# An antibody Fv against a putative quinol monooxygenase

The starting design was an antibody Fv modelled against a putative quinol monooxygenase from Micrococcales, with loops from both VH and VL resting on a largely helical patch. All structures and effects described here came from computation, not from experiment.

Target sequence: MYSVWVTLQVIAERETHFREAIAANAAASITDEPGCLSFDVIELDPEKLVFAFYERYASPEAFHEAHRQTPHYCEWRKAVETDVVPGSQVVTTGNLWLQK

Starting design: VH: EVQLQQSGAELVRPGASVKLSCKASGYTFTGYLMHWVKQTPVHGLEWIGAIAGKSGKTVYNQKFKGKATLTADISSTTAYMELRSLTSEDSAVYFCISLDLKSGLYYWGQGTTLTVSS VL: DIVMTQSPSSLAVSAGEKVTLSCKSSQSLLELFNEPPSLAWYQQKPGLSPTLLIYWTSKRASGVPDRFTGSGSGTDFTLTITSVQAEDLAVYYCKQNDLPQTFGGGTKLEIK

Residues are numbered sequentially along each chain, not by an antibody scheme. VL lay along the target helix running from Pro60 to Gln69. VL Tyr55 and Lys59 engaged target Glu61, VL Ser38, Trp56 and Asn97 hydrogen-bonded to target Glu65, and VL Phe33 rested among target Phe63, His64, Arg68, Val91 and Thr93. VH covered target Ala66, Gln69, Pro71 and Cys74 and reached across to Thr31, Pro34 and Gly35. Each variant was made from the best design so far, called the parent, and compared with it.

1. Carrying VH Leu99Tyr + VL Glu35Ile, the Fv was predicted to bind better than the starting design. VH Leu99 had packed against target Gln69, whereas the tyrosine lay on target Ala66 and hydrogen-bonded to the Ala62 backbone. VL Ile35 kept the contact with target His64 while removing a negative charge near an acidic helix. Either change could have helped, and the variant became the parent.

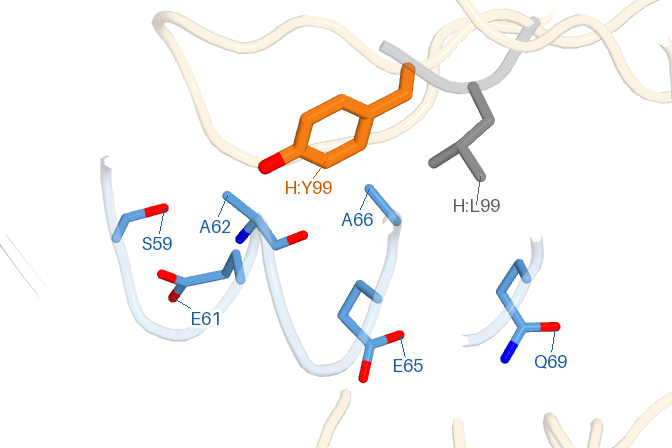
VH Leu99Tyr, with the old side chain in gray, the new one in orange, and target residues including Ala62, Ala66 and Gln69 in blue. Throughout, dashed lines are the polar contacts of just the one model drawn; only those that persist from model to model count as bonds in the text.

2. The predicted effect of VH Tyr106Thr + VL Leu99Val on affinity was detrimental. VH Tyr106 had leaned on target Glu65 and hydrogen-bonded to its backbone, but threonine, probably too short to reach, made no lasting contact. VL Val99 stayed on target Gln69 and added Cys74, so the VH mutation seemed the likelier cause. The parent was kept.

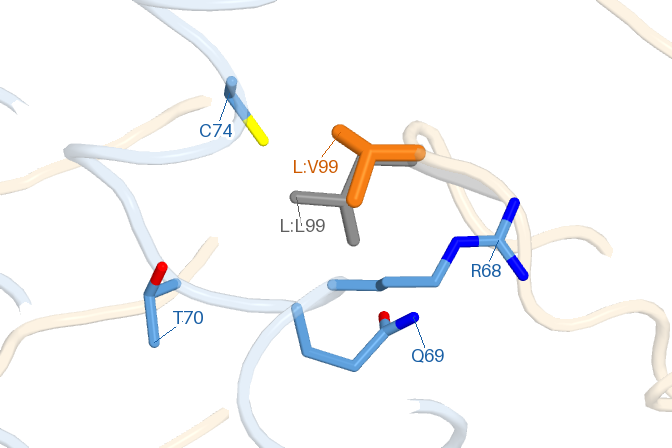
VL Leu99Val with target Arg68, Gln69, Thr70 and Cys74.

3. What VH Ala52His + VH Leu101Gln + VL Asn97Arg did was sharply reduce predicted binding. VL Arg97 formed a salt bridge with target Glu65 but brought its charge close to target Arg68, a likely repulsion. VH Gln101 only grazed target Pro34 and Gly35, where leucine had packed. VH His52 bonded to the backbone of target Asp32, while VH Ser55 lost its hydrogen bonds to that residue. None of the mutations was retained.

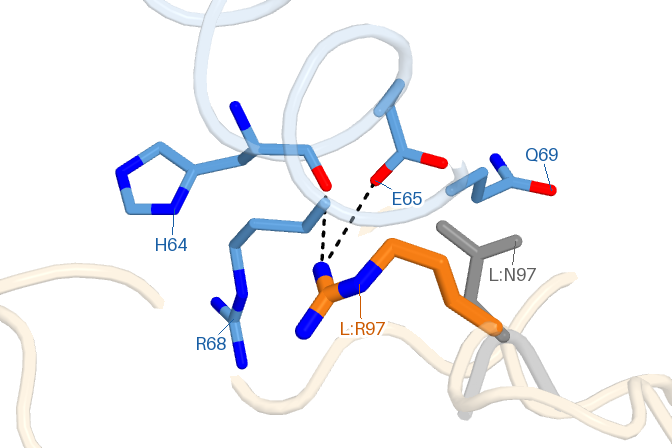
VL Asn97Arg with target His64, Glu65, Arg68 and Gln69.

4. With VH Tyr99Arg + VL Phe33Leu, the Fv was expected to bind far worse than the parent. VH Arg99 exchanged the hydrogen bond to the target Ala62 backbone for one to the Glu65 backbone and still packed along the helix. VL Phe33 had covered target Val91 and Thr92, but the smaller leucine scarcely reached Val91. Lost aromatic packing was a plausible cost, though it was not tested alone. The parent stayed.

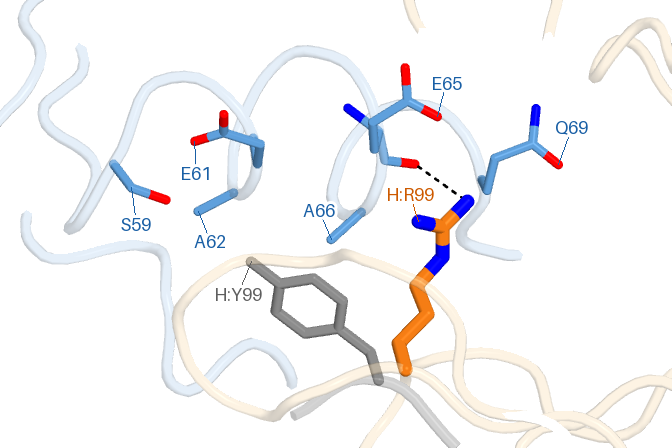
VH Tyr99Arg with target Ala62, Glu65, Ala66 and Gln69.

5. The computed effect of VH Lys102Arg + VL Glu31Asp on affinity was beneficial. VL Glu31 had made no stable contact, whereas Asp31 formed a salt bridge with target Arg68. The charge was unchanged, so the shorter side chain presumably placed it better. Neither lysine nor arginine at VH 102 held the target steadily in this comparison. Both mutations were carried forward.

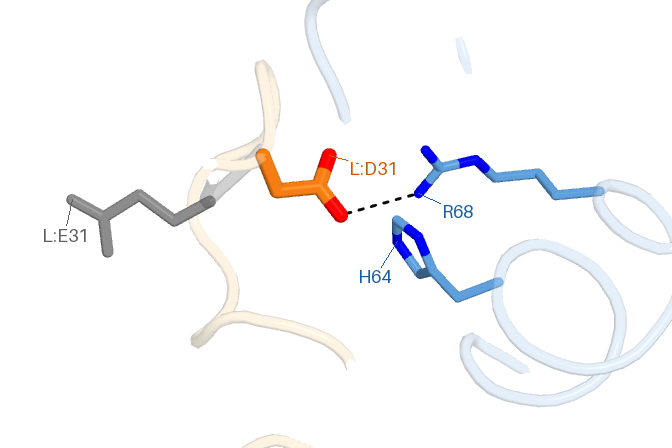
VL Glu31Asp with target His64 and Arg68.

6. VH Thr58Asn + VL Asp31Tyr reduced predicted binding. VL Tyr31 lay against target Arg68 but could not replace the salt bridge, and VL Phe33 lost its packing on target Val91. VH 58 only brushed target Pro71 with either side chain. This suggested that an opposite charge suited Arg68 better than a ring at VL 31, and the parent was kept.

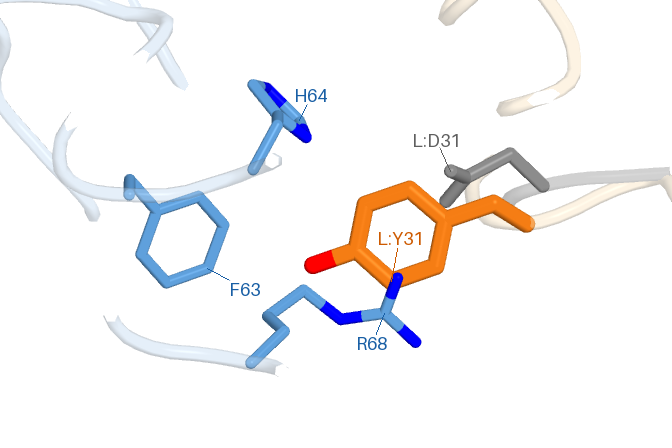
VL Asp31Tyr with target Phe63, His64 and Arg68.

7. Carrying VH Tyr99His + VH Leu101Ile, the Fv was modelled as binding worse than the parent. VH His99 left target Ala62 and Ala66 for Gln69 and the Glu65 backbone, to which VH Tyr106 no longer bonded. VH Ile101 kept target Pro34 but traded Gly35 for Glu33 and Ala66, and VH Tyr32 came away from target Pro34 and Ala66. The rearrangement apparently cost more than it returned, and the variant was dropped.

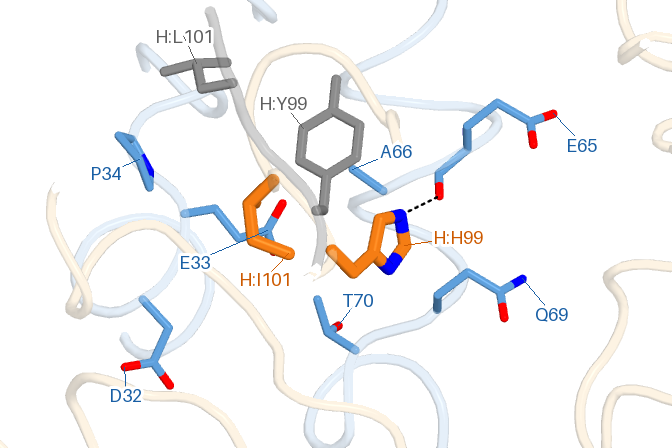
VH Tyr99His + VH Leu101Ile, with the old binder laid onto the new pose, beside target Glu33, Pro34, Glu65, Ala66 and Gln69.

8. The expected effect of VH Tyr99Asn + VL Ser38Leu on affinity was favorable. VH Asn99 hydrogen-bonded to the target Glu65 backbone, but so had arginine and histidine, so that bond alone did not explain the gain. VL Leu38 made only glancing contacts. Elsewhere, VH Leu101 gained a backbone-to-backbone hydrogen bond with target Gly35 and VH Lys54 bonded to the target Thr31 backbone, while VH Tyr32 lost packing. A smaller residue at VH 99 may have let the loop settle differently. This variant became the parent.

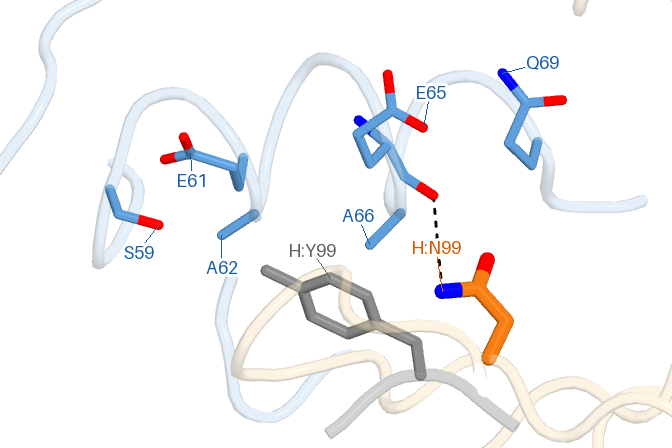
VH Tyr99Asn with target Ala62, Glu65, Ala66 and Gln69.

9. What VH Val59Ala + VL Asn97Gln did was leave predicted binding about as it was. VH Ala59 kept target Pro71 but no longer reached Cys74. VL Gln97, also an amide, preserved the hydrogen bond to target Glu65 while giving up packing on Gln69. The lost contacts seemed to matter little, and the parent remained in place.

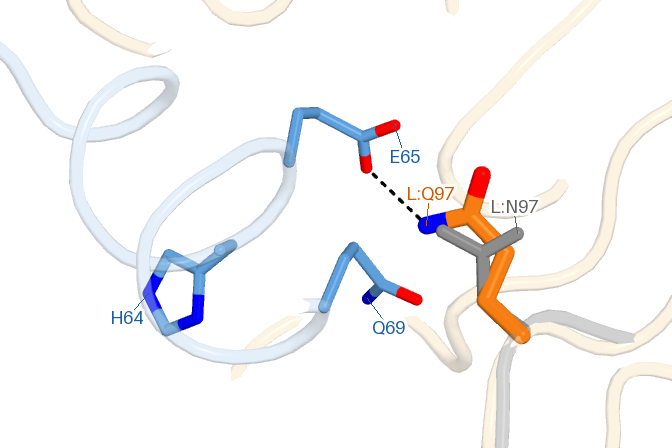
VL Asn97Gln with target His64, Glu65 and Gln69.

10. With VH Ser103Tyr + VH Tyr106Trp, the Fv was predicted to bind worse than the parent. VH Trp106 packed on target Gln69 and bonded to the side chain of Glu65 instead of its backbone. VL Asn97 lost its own bond to that glutamate, perhaps displaced by the bulkier ring. VH Tyr103 found no more contact than serine had. Neither mutation was kept.

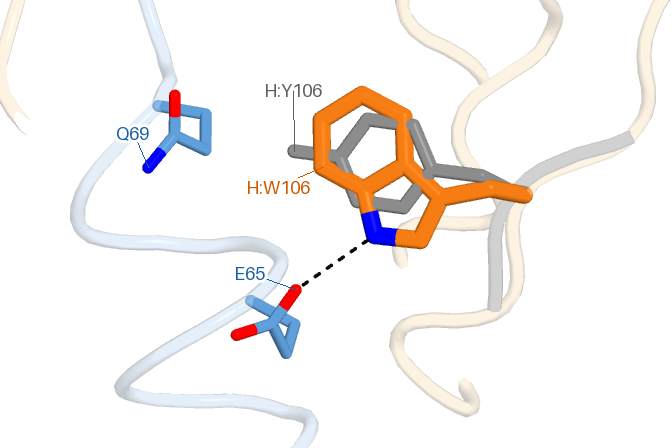
VH Tyr106Trp with target Glu65 and Gln69.

11. The modelled effect of VH Ala52Leu + VH Leu105Lys + VH Tyr106Arg on affinity was beneficial. VH Arg106 kept the hydrogen bond to the target Glu65 backbone and added a salt bridge to its carboxylate, a double role suited to a long, positive side chain. VH Leu52 packed on target Asp32 and Pro71, where alanine had hardly reached Asp32. VH 105 had no steady contact before or after, making the other mutations the likelier contributors. All three entered the new parent.

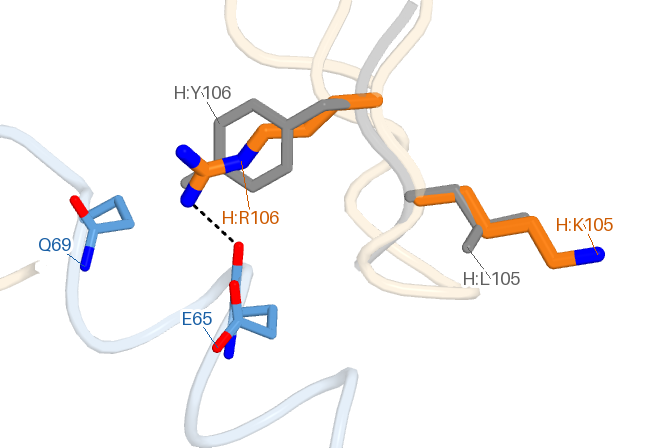
VH Leu105Lys + VH Tyr106Arg with target Glu65 and Gln69.

12. VL Trp56Phe + VL Asn97Val weakened computed binding. VL Phe56 still covered target Pro60, Glu61, His64 and Glu65, but lacked the ring nitrogen that had hydrogen-bonded to Glu65. VL Val97 lost the bond from its backbone to target Gln69, and the salt bridge between VL Asp31 and target Arg68 also disappeared. Packing alone apparently could not replace these polar contacts. The parent stood.

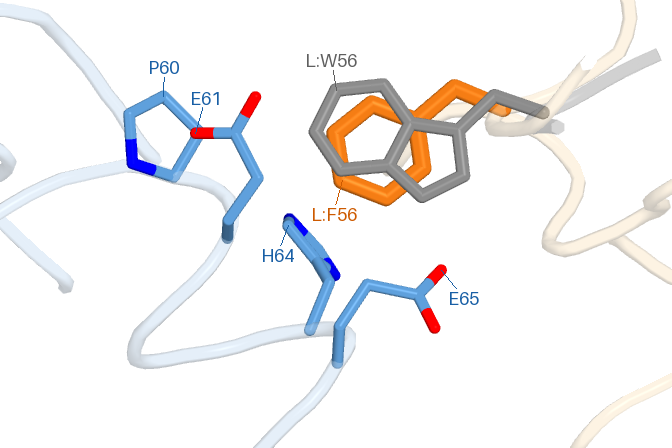
VL Trp56Phe with target Pro60, Glu61, His64 and Glu65.

13. Carrying VH Gly31Tyr + VH Ser103Gly, the Fv was expected to bind far worse than the parent. Neither position did more than skim the target before or after, so direct contacts did not explain the drop. Removing one glycine and adding another may have reshaped the loops: VH Leu101 gained contacts, but VH Leu52 and Ser55 let go of target Asp32, and VH Val59 left target Cys74. The variant was discarded.

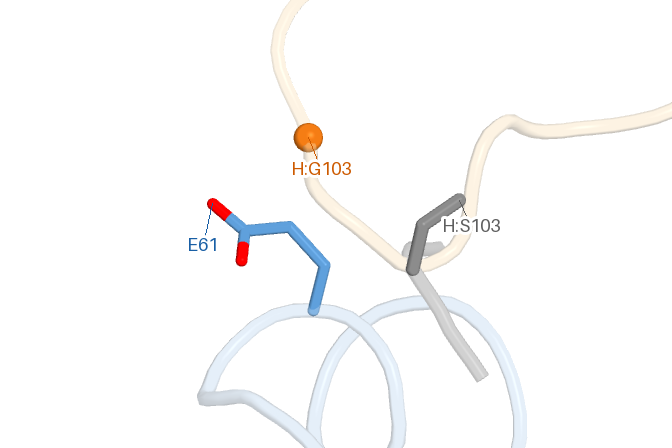
VH Ser103Gly, with the old binder laid onto the new pose, beside target Glu61.

14. The predicted effect of VH Thr30His + VH Arg102Gly + VH Ser103Asn on affinity was strongly detrimental. In this parent, VH Arg102 lay across target Pro34, Gly35 and Ala58 and hydrogen-bonded to the Pro34 backbone. Glycine replaced all that with a bond from its backbone to target Ser59, and VH Ser55 again released target Asp32. VH 30 and 103 made little or no contact, so losing the arginine was the most visible cost, although a change in loop shape could have contributed. The parent was retained.

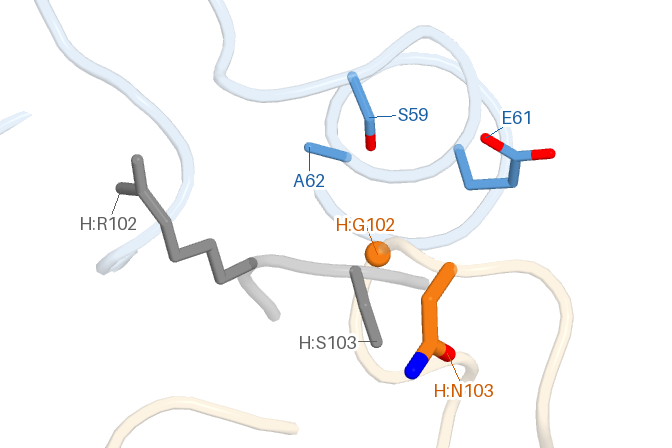
VH Arg102Gly + VH Ser103Asn, with the old binder laid onto the new pose, beside target Ser59, Glu61 and Ala62.

15. What VH Arg106Glu + VL Phe33Pro + VL Asn97Ser did was reduce predicted binding. VH Glu106 lost both the salt bridge and the hydrogen bond to target Glu65, as expected of one acid facing another. VL Pro33 only grazed target Val91, where phenylalanine had also covered Phe63, His64 and Arg68. VL Ser97 kept its backbone bond to target Gln69 and looked the least disruptive. The parent was unchanged.

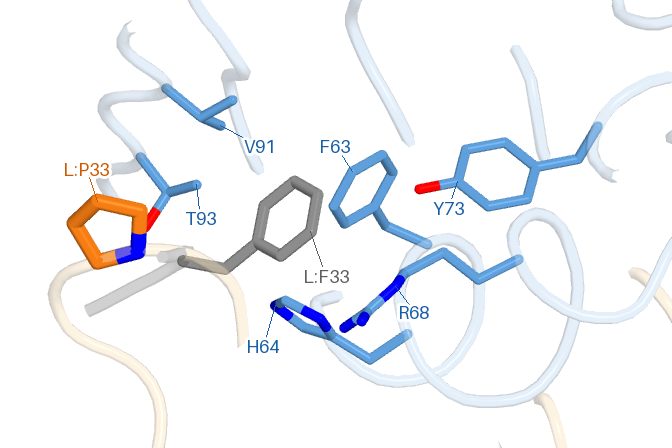
VL Phe33Pro with target Phe63, His64, Arg68 and Val91.

The best design overall was variant 11, which had a confidently modelled interface and was predicted to bind far better than the start. It differed from the start by VH Ala52Leu + Leu99Asn + Lys102Arg + Leu105Lys + Tyr106Arg and VL Glu31Asp + Glu35Ile + Ser38Leu.

Final design: VH: EVQLQQSGAELVRPGASVKLSCKASGYTFTGYLMHWVKQTPVHGLEWIGAILGKSGKTVYNQKFKGKATLTADISSTTAYMELRSLTSEDSAVYFCISNDLRSGKRYWGQGTTLTVSS VL: DIVMTQSPSSLAVSAGEKVTLSCKSSQSLLDLFNIPPLLAWYQQKPGLSPTLLIYWTSKRASGVPDRFTGSGSGTDFTLTITSVQAEDLAVYYCKQNDLPQTFGGGTKLEIK

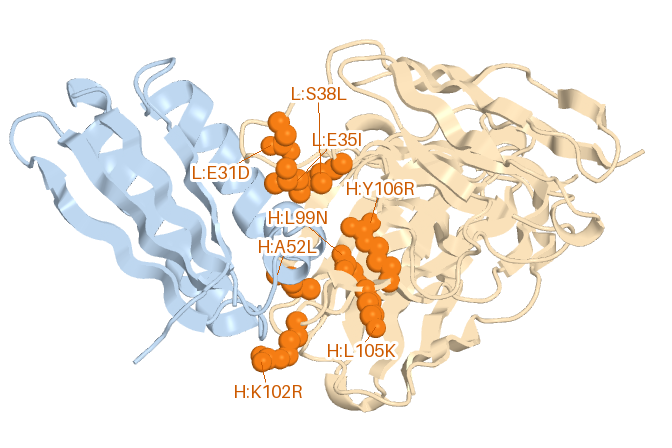
The whole final complex, with the target in pale blue, the Fv in pale orange, and side chains that differ from the start as orange spheres.

Because mutations always came in groups, the preferences at single positions remained inferences. The predictions favored a binder that matched the charges along the target helix from Pro60 to Gln69. Target Glu65 was central, met by arginine at VH 106, a small amide at VH 99 and tryptophan at VL 56. Aspartate at VL 31 paired with target Arg68, while VL Tyr55 and Lys59, never varied, held target Glu61. Around this core, the models favored an aromatic ring at VL 33 near target Phe63 and Val91, leucine at VH 52 and a hydrogen-bonding serine at VH 55 against target Asp32, and leucine at VH 101 with arginine at VH 102 on the target's Pro34 and Gly35 loop.

Alanine at VH 59 and glutamine at VL 97 were tolerated together. The predictions argued against a short, acidic or very bulky residue at VH 106, a positive charge at VL 97 beside target Arg68, and a smaller side chain at VL 33. They also disfavored trading the polar contacts of VL 31 and VL 56 for packing alone, and adding or removing glycines in the VH loops.